# A nanobody against a flavin reductase family protein: contacts at a helix and its neighbouring strands

## The site and the starting design

The target was a flavin reductase family protein from Solirubrobacterales. The site offered two surfaces side by side: a helix rich in leucine, and strands that mix valine and histidine with charged residues. A binder here had to cover greasy patches without burying the nearby charges unpaired. The binder was a nanobody, which reaches its target through three loops, CDR1, CDR2 and CDR3.

Target sequence: MQPLPADALRAAMGHFATGVTVVTAGPGRDPHGSTVNAITSVSLAPPLLLICLREDSLTLGALLTAGHFGVNVLREHQTSIAKRFARRGASWDGVTYSQGIVGGVPVIDGALATLECAVHDVADGGDHRIIVGQVLAVEHPEEHVSPLLFYRGTFTKLGA

Starting nanobody sequence: QVQLQESGGGLVQAGGSLRLSCAASGTISRIFMEGWYRQAPGKERELVAGIYGGFYIKYADSVKSRFTISRDNAKNTVYLQMNSLKPEDTAVYYCAASLFGNPRYFYWGQGTQVTVSS

Computed backbone of the complex, before any changes:
């Protein structure tokens, strides 16, 4: 019995178009962030979502030691932010952010929506960890703004 | 409420070893963080080692490779194995824990003295 090649799974999952987020963690002046499209809502009562982070992610370590994390849903024009935080140890130089009201989580300015979470549960996900977060604060602008999308390994936008 | 009971402190010569234990009891809520802090005279309490979410381990830089944190889930007990002890490790060592739901609120043990003579 042959195991499924990783490239085959990635190719198939690439047909499932997603939004794009940056997951943020770390109090004060030591922010961490990772670009994540492995995210879903889980529950409305209590309000839960989940994300998946690589087991060796620096953002995962910061998230666990803080007990809180932010989810920053990106706009169509934030591709540079998405590319930046897809790299390990990304620099925050030139990134405008503030401290959130939940655990001081970094909140990236200009995001389409932000959600601030407490860690609710942690589960094994193979080479990733599944983090369930309880959503304690949300913010989204009233203005009409389009999301950044990820499809077949490429950042794109609605109507493209 | 969580109750934390430490044991294992004492006096030891430099280069020696000690093993601290911390038994947790009380609440039915799941423990998020368990670990050890220490406080030397005139200094602020600092993290020595912690286990977060049941798997993620963080050590203070000053103790890496010399100290090992571990837990026995069946006994709700966390251990700190301290090897190659130095006089600068002298401090009161406190067991700490927090719960899911409020992971930044810490419960503390009474503390146990560790003294490393030169």
């Amino acid at each position: 019995m042959q195991p499924l090649p990783a490239d085959a799974l990635r190719a198939a999952m690439g047909h499932f178009a997603t939004g794009v987020t940056v997951v943020t963690a770390g109090p004060g002046r030591d922010p961490h962030g990772s670009t994540v499209n492995a995210i879903t809502s889980v529950s409305l009562a209590p309000p839960l979502l989940l994300i998946c982070l690589r087991e060796d992610s620096l953002t995962l370590g910061a998230l666990l030691t803080a007990g809180h994390f932010g989810v920053n849903v990106l706009r169509e024009h934030q591709t540079s932010i998405a590319k930046r935080f897809a790299r390990r140890g990304a620099s925050w130089d030139g990134v405008t952010y503030s401290q959130g009201i939940v655990g001081g989580v970094p909140v990236i300015d200009g995001a389409l929506a932000t959600l601030e979470c407490a860690v609710h549960d942690v589960a094994d996900g193979g080479d990733h960890r599944i983090i369930v977060g309880q959503v304690l604060a949300v913010e989204h602008p009233e203005e009409h703004v389009s999301p950044l999308l990820f499809y077949r390994g490429t950042f794109t936008k609605l109507g493209a | 409420q969580v109750q934390l009971q430490e044991s294992g402190g004492g006096l030891v010569q430099a280069g020696g070893s000690l093993r601290l234990s911390c038994a947790a009891s009380g609440t039915i809520s799941r423990i998020f963080m368990e670990g050890w802090y220490r406080q030397a005279p005139g200094k602020e309490r600092e993290l020595v080692a912690g286990i977060y979410g049941g798997f993620y381990i963080k050590y203070a830089d000053s103790v890496k490779s010399r100290f090992t944190i571990s837990r026995d889930n069946a006994k709700n007990t966390v251990y700190l194995q301290m090897n190659s002890l130095k006089p600068e490790d002298t401090a009161v060592y406190y067991c700490a824990a927090s719960l899911f739901g409020n992971p930044r609120y810490f419960y503390w043990g009474q503390g146990t003295q560790v003294t490393v003579s030169s």

Residues are numbered sequentially along each chain, not by an antibody scheme. Structures and binding outcomes alike were computed from models, not measured, so every effect on affinity below is a prediction. The starting design had no reliably modelled placement on the target, so its contacts could not be described.

## CDR1 and CDR2 over the helix

The first variant combined F32Y in CDR1 with G53A and Y56F in CDR2. Scored against the target, it was predicted to gain affinity, and it became the best design so far. In its model, the Y32 side chain hydrogen-bonded to the backbone of target L64 and lay against G67 and V119. A53 touched V122, while F56 covered G61, L64 and T65. The added nonpolar contact probably helped, though the three mutations cannot be separated.

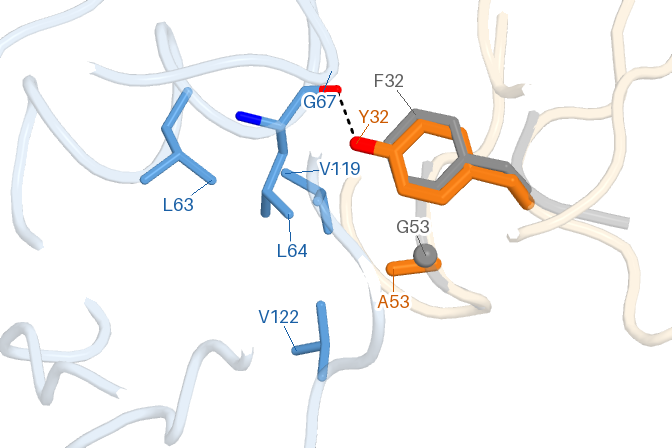
F32Y and G53A, with the old side chains in gray, the new ones in orange and target residues L63, L64, G67, V119 and V122 in blue. These views use one predicted model apiece and draw its polar contacts as dashes; some don't hold up in repeat predictions, and the text doesn't count them.

The next variant carried F55I and F56N in CDR2 and R104K in CDR3. F55 had rested on L64, V122 and R129, F56 on G61, L64 and T65, and R104 on H68. With these mutations applied, binding was predicted to go down, and the best design so far was kept. I55 lost V122, and K104 still met H68. N56 formed hydrogen bonds to the G61 backbone and to T65 but kept only L64 as a nonpolar neighbour. The new polar bonds probably did not repay the lost aromatic surface.

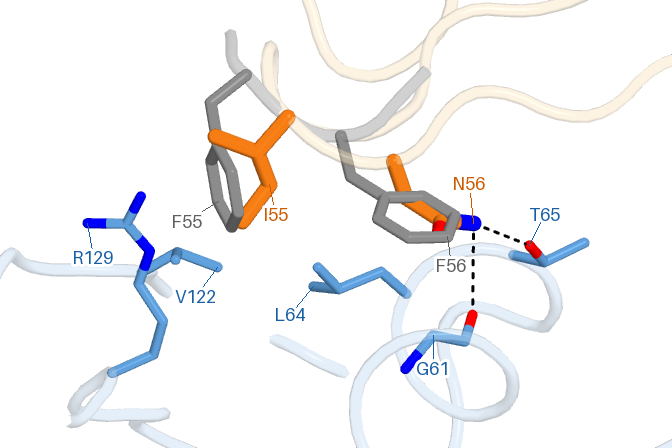
F56N and F55I, shown with target residues G61, L64, T65, V122 and R129.

Another variant changed three CDR2 positions: Y52R, F56V and K58I. Y52 had covered L64 and T65, F56 had its helix contacts, and K58 had leaned on T65. The variant's predicted affinity probably sank far below that of the best design so far, which stayed in place. No dependable placement was modelled, so no new contacts can be read. Loss of two aromatic rings over the helix is a plausible cause, but the mutations were not tested apart.

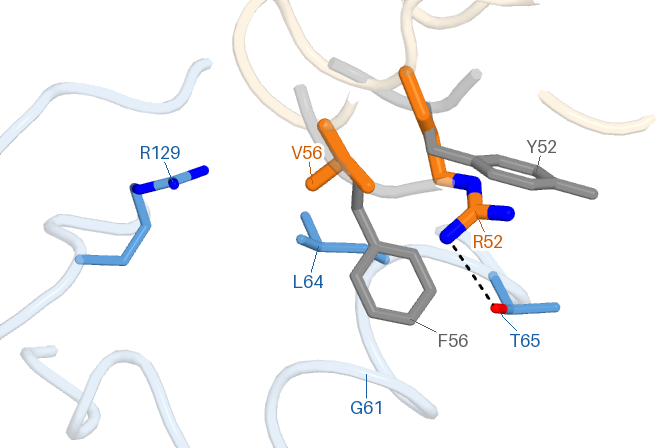
Y52R and F56V, shown with target residues G61, L64, T65 and R129.

## CDR1 and CDR3 beside the charged strand

This variant joined R30W and Y32I in CDR1 to F100N in CDR3. R30 had formed a salt bridge with target D121, Y32 had held the L64 backbone and touched G67 and V119, and F100 had sat against H120 and D121. Predicted binding after the three mutations was much weaker, and none was kept. The model gave no trustworthy placement. Tryptophan has no positive charge to pair with D121, and isoleucine has no hydroxyl for the L64 hydrogen bond, so both losses may have contributed.

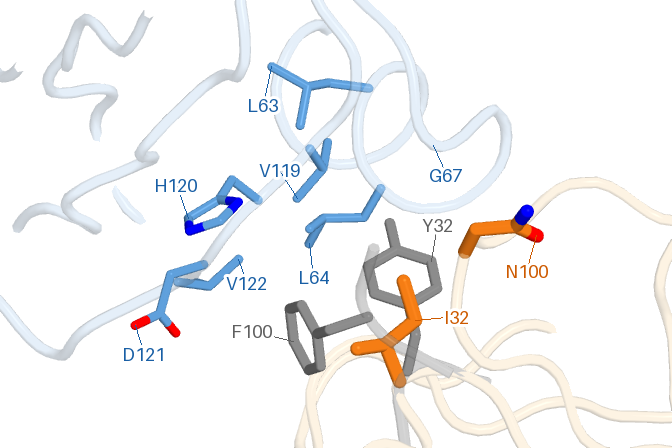
Y32I and F100N, with the variant laid onto the earlier design's pose and target residues L63, L64, G67, V119, H120, D121 and V122 shown.

The following variant paired R104F with Y105D, both in CDR3. R104 had lain against H68, whereas Y105 had no steady contact with the target. The variant looked like a better binder than the best design so far, by prediction, and replaced it. F104 now met A66 and G67, and D105 still touched nothing steadily. Elsewhere, F55 gained L60 and F100 gained V122, while Y32 lost G67 and F100 lost H120. The nonpolar ring probably suited this stretch, although the contribution of Y105D is unresolved.

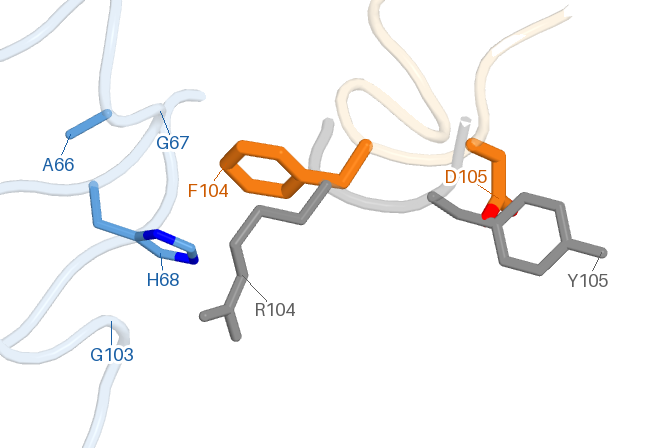
R104F and Y105D, shown with target residues A66, G67, H68 and G103.

## Aromatic side chains and the CDR3 tip

Here the mutations were F55S and K58N in CDR2 and F104Y in CDR3. F55 had covered L60, L64 and R129, K58 had touched T65, and F104 had rested on A66 and G67. With all three, the overall complex was predicted to be far more loosely bound, and the variant was set aside. Y104 hydrogen-bonded to the A66 backbone and to H68, and N58 still reached T65. S55, however, kept only a hydrogen bond to R129. Serine is probably too small and polar to replace phenylalanine beside the two leucines.

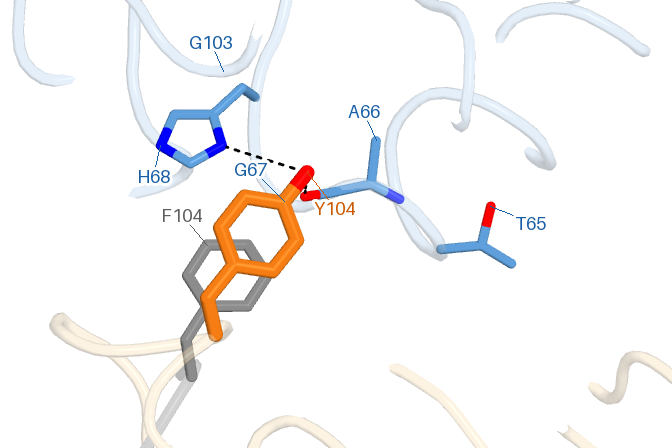
F104Y, shown with target residues T65, A66, G67, H68 and G103.

A further CDR3 variant combined S98T, F100M and P103V. F100 had touched D121 and V122, while S98 and P103 had made no steady contact. Scored against the target, the variant showed a predicted gain in affinity and became the best design so far. M100 kept both of its predecessor's contacts, V103 grazed G67 and V119, and T98 remained uninvolved. Y32 now also lay against L64, and G101 formed a backbone-to-backbone hydrogen bond with H120. That new pairing may have helped, but the contacts do not show which mutation mattered.

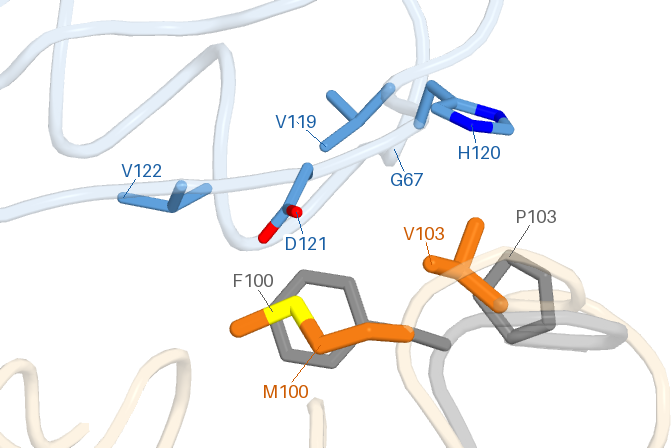
F100M and P103V, shown with target residues G67, V119, H120, D121 and V122.

## The charge pair and the aromatic cover

The next set was R30H in CDR1, Y52R in CDR2 and G101F in CDR3. It altered the salt bridge to D121, the aromatic cover over L64 and T65, and the glycine whose backbone paired with H120. With these mutations applied, binding was predicted to fall steeply, and the best design so far was retained. No clear placement emerged. Arginine at position 52 probably brought an unpaired charge to a mainly nonpolar patch.

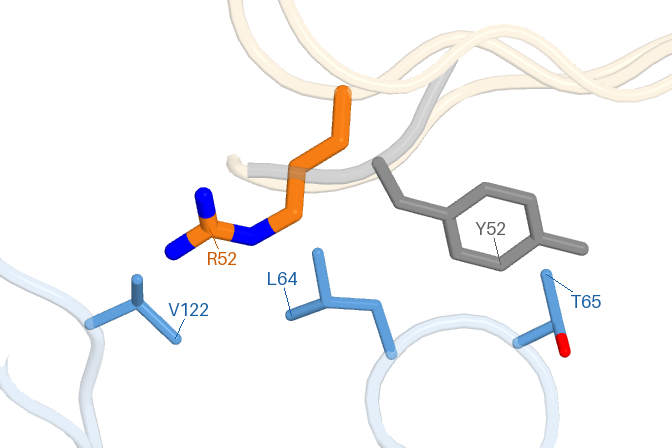
Y52R, with the variant laid onto the earlier design's pose and target residues L64, T65 and V122 shown.

This variant held Y52K and F55Y in CDR2 and F104Y in CDR3. Y52 had covered L64 and T65, F55 had met L60, L64 and R129, and F104 had by now settled against G67 and H68. Its predicted affinity probably sank far below that of the best design so far, and the mutations were dropped. Again the model was too uncertain to supply contacts. The lysine replaced an aromatic ring with a flexible charge, a likely though unisolated problem.

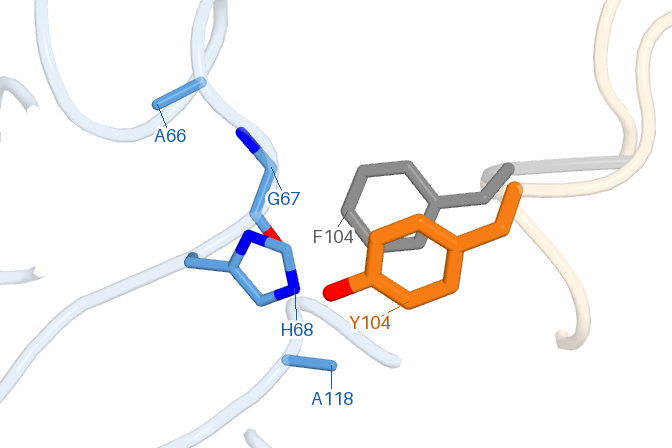
F104Y, with the variant laid onto the earlier design's pose and target residues A66, G67, H68 and A118 shown.

Y32S, F55Y and F104L were then combined, one in each loop. Y32 had bonded to the L64 backbone and touched L64 and V119, while F55 and F104 had covered the helix and the G67–H68 stretch. Predicted binding was much weaker, and the variant was not carried forward. Without a reliable placement, the cause is uncertain. Serine at position 32 lacks the ring that had rested on L64 and V119, which may be part of it.

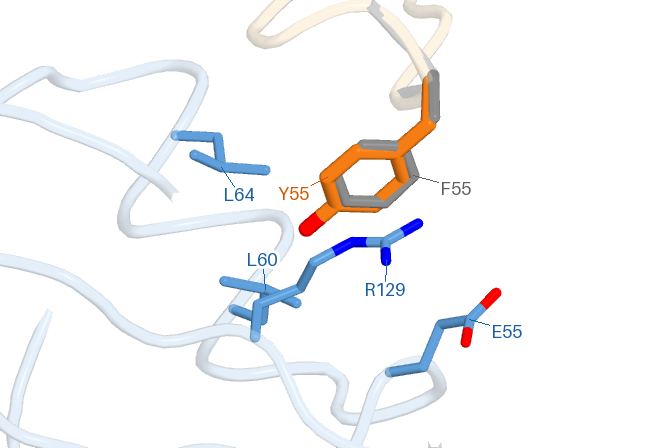
F55Y, with the variant laid onto the earlier design's pose and target residues E55, L60, L64 and R129 shown.

Another three-loop variant carried R30H, F55I and M100A. These positions had supplied the D121 salt bridge, the cover over L60, L64 and R129, and the contact with D121 and V122. The variant looked like a far worse binder than the best design so far, by prediction, and was rejected. No settled arrangement was modelled. Alanine is much shorter than methionine, so contact with V122 was probably hard to maintain.

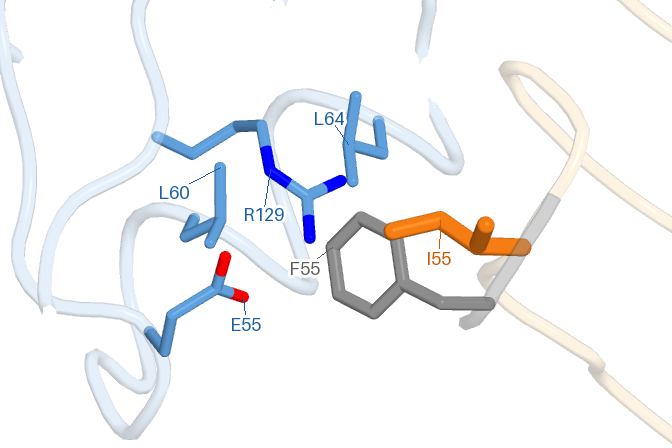
F55I, shown with target residues E55, L60, L64 and R129.

R30S, Y52A and F104K came next. They replaced the partner of D121, the ring over L64 and T65, and the ring beside G67 and H68. With them, the overall complex was predicted to be far more loosely bound, and the best design so far stood. The modelled placement was unreliable. Serine cannot carry the positive charge that had paired with D121, which probably counted against it alongside the lost aromatic surface.

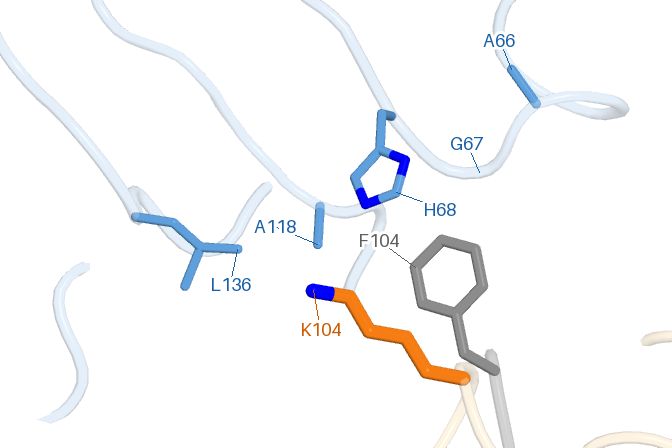
F104K, with the variant laid onto the earlier design's pose and target residues A66, G67, H68, A118 and L136 shown.

## The CDR3 backbone and its surroundings

This variant paired R30K in CDR1 with G101P and V103T in CDR3. R30 had bridged to D121, G101 had joined its backbone to that of H120, and V103 had made slight contact with G67 and V119. Scored against the target, it showed a large predicted loss in affinity and was discarded. K30 and T103 found no steady contact, and P101 touched V119. Y32 lost V119, and M100 lost both D121 and V122. Proline's rigid ring probably disturbed the local backbone.

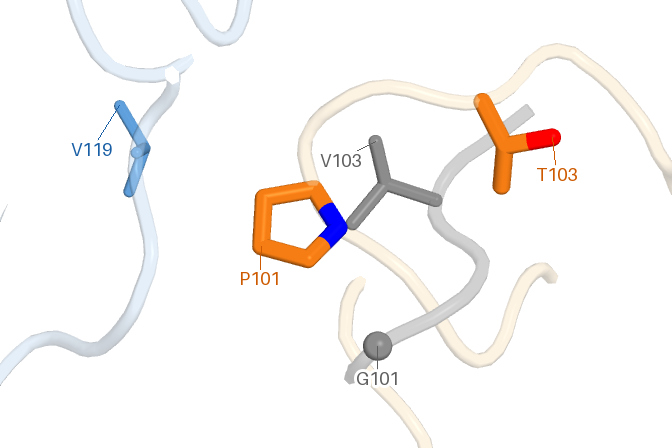
G101P and V103T, with the old binder laid onto the new pose and target residue V119 shown.

The next variant made two changes, F56I in CDR2 and G101V in CDR3. F56 had covered G61, L64 and T65, and G101 had held H120 through its backbone. With both applied, binding was predicted to go down sharply, and neither was retained. The binder moved to a different pose: I56 met R152, while V101 touched C52 and H128 and formed a backbone hydrogen bond to H128. The original helix cover was evidently lost in this model, but which mutation caused the shift is unknown.

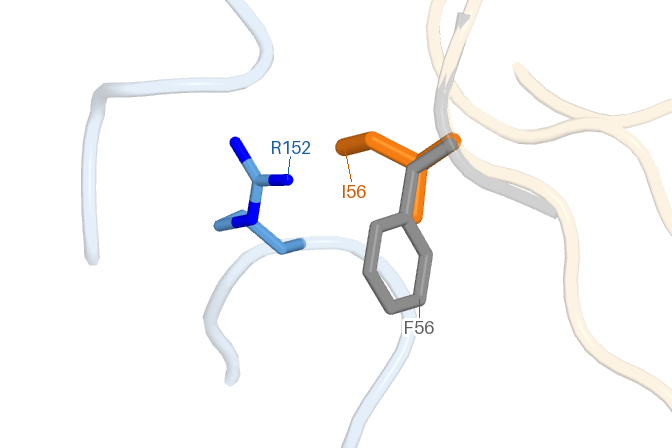
F56I, with the old binder laid onto the new pose and target residue R152 shown.

Y32F, F56T and G101R were also tried together. Y32 had bonded to the L64 backbone and touched L64 and V119, F56 had covered G61, L64 and T65, and G101 had paired with H120. The variant's predicted affinity probably sank far below that of the best design so far, which was left unchanged. No dependable contacts were modelled. Phenylalanine keeps the ring of tyrosine but lacks its hydroxyl, so loss of the L64 backbone bond was one likely cost.

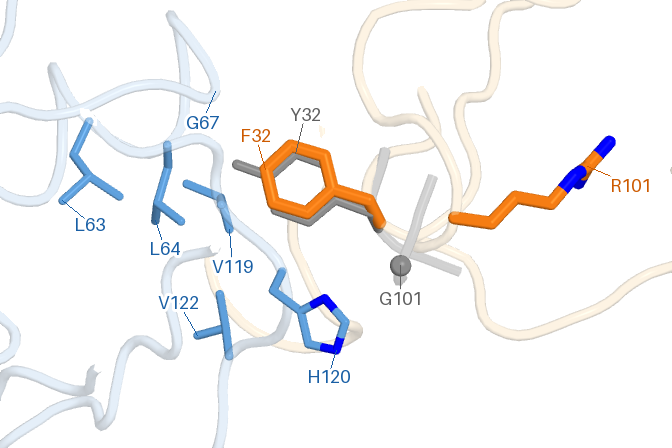
Y32F and G101R, shown with target residues L63, L64, G67, V119, H120 and V122.

A variant with A53W in CDR2 and V103S and F104K in CDR3 followed. A53 had sat against V122, V103 had lightly touched G67 and V119, and F104 had rested on G67 and H68. Predicted binding was much weaker, and the mutations were not adopted. The model again lacked a trustworthy placement. Tryptophan is far bulkier than alanine and may not have fitted beside V122, though the other changes could also have contributed.

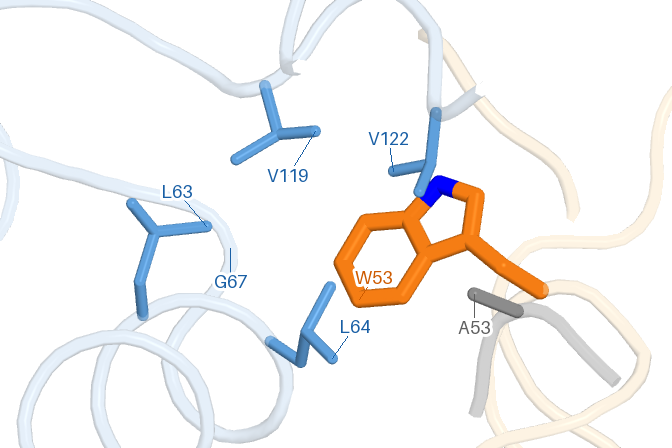
A53W, shown with target residues L63, L64, G67, V119 and V122.

## The best design overall

The best design overall was the variant that introduced S98T, F100M and P103V, which also kept F32Y, G53A, Y56F, R104F and Y105D from earlier rounds. It was predicted to bind far better than the starting design, with a confidently modelled interface.

Best nanobody sequence: QVQLQESGGGLVQAGGSLRLSCAASGTISRIYMEGWYRQAPGKERELVAGIYAGFFIKYADSVKSRFTISRDNAKNTVYLQMNSLKPEDTAVYYCAATLMGNVFDFYWGQGTQVTVSS

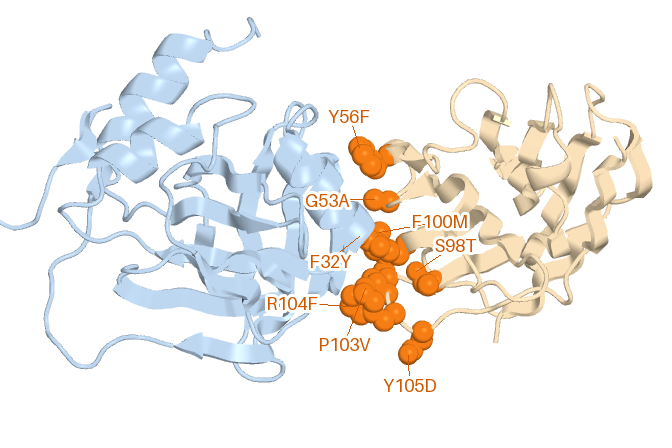
The whole final complex, with the target in pale blue, the binder in pale orange and the side chains that differ from the start as orange spheres.

## What this target wants from a binder

The predictions favor aromatic cover over the target's helix. Y52, F55 and F56 supplied it, meeting L60, G61, L64 and T65 between them. Smaller, polar or charged replacements appeared only in variants that lost predicted affinity, and even tyrosine at position 55 fared no better in company. K58 added contact with T65.

Beside the helix, the predictions favor tyrosine at position 32, where a ring and a hydroxyl serve together, and small alanine at position 53 near V122. Arginine at position 30 suited D121. Lysine kept the charge but did not hold the contact in the one variant that tried it, where G101P was also present.

In CDR3, the predictions favor a medium-sized nonpolar side chain at position 100, glycine at position 101, where the backbone meets H120, and phenylalanine at position 104 near G67 and H68. V103 contributed only lightly, and positions 98 and 105 made no steady contact, so their value remains open.

The changes to avoid are those that strip rings from the helix, remove the charge facing D121 or crowd position 101. Most were tested in combination, so these are preferences for the interface as a whole, not proven effects of single residues.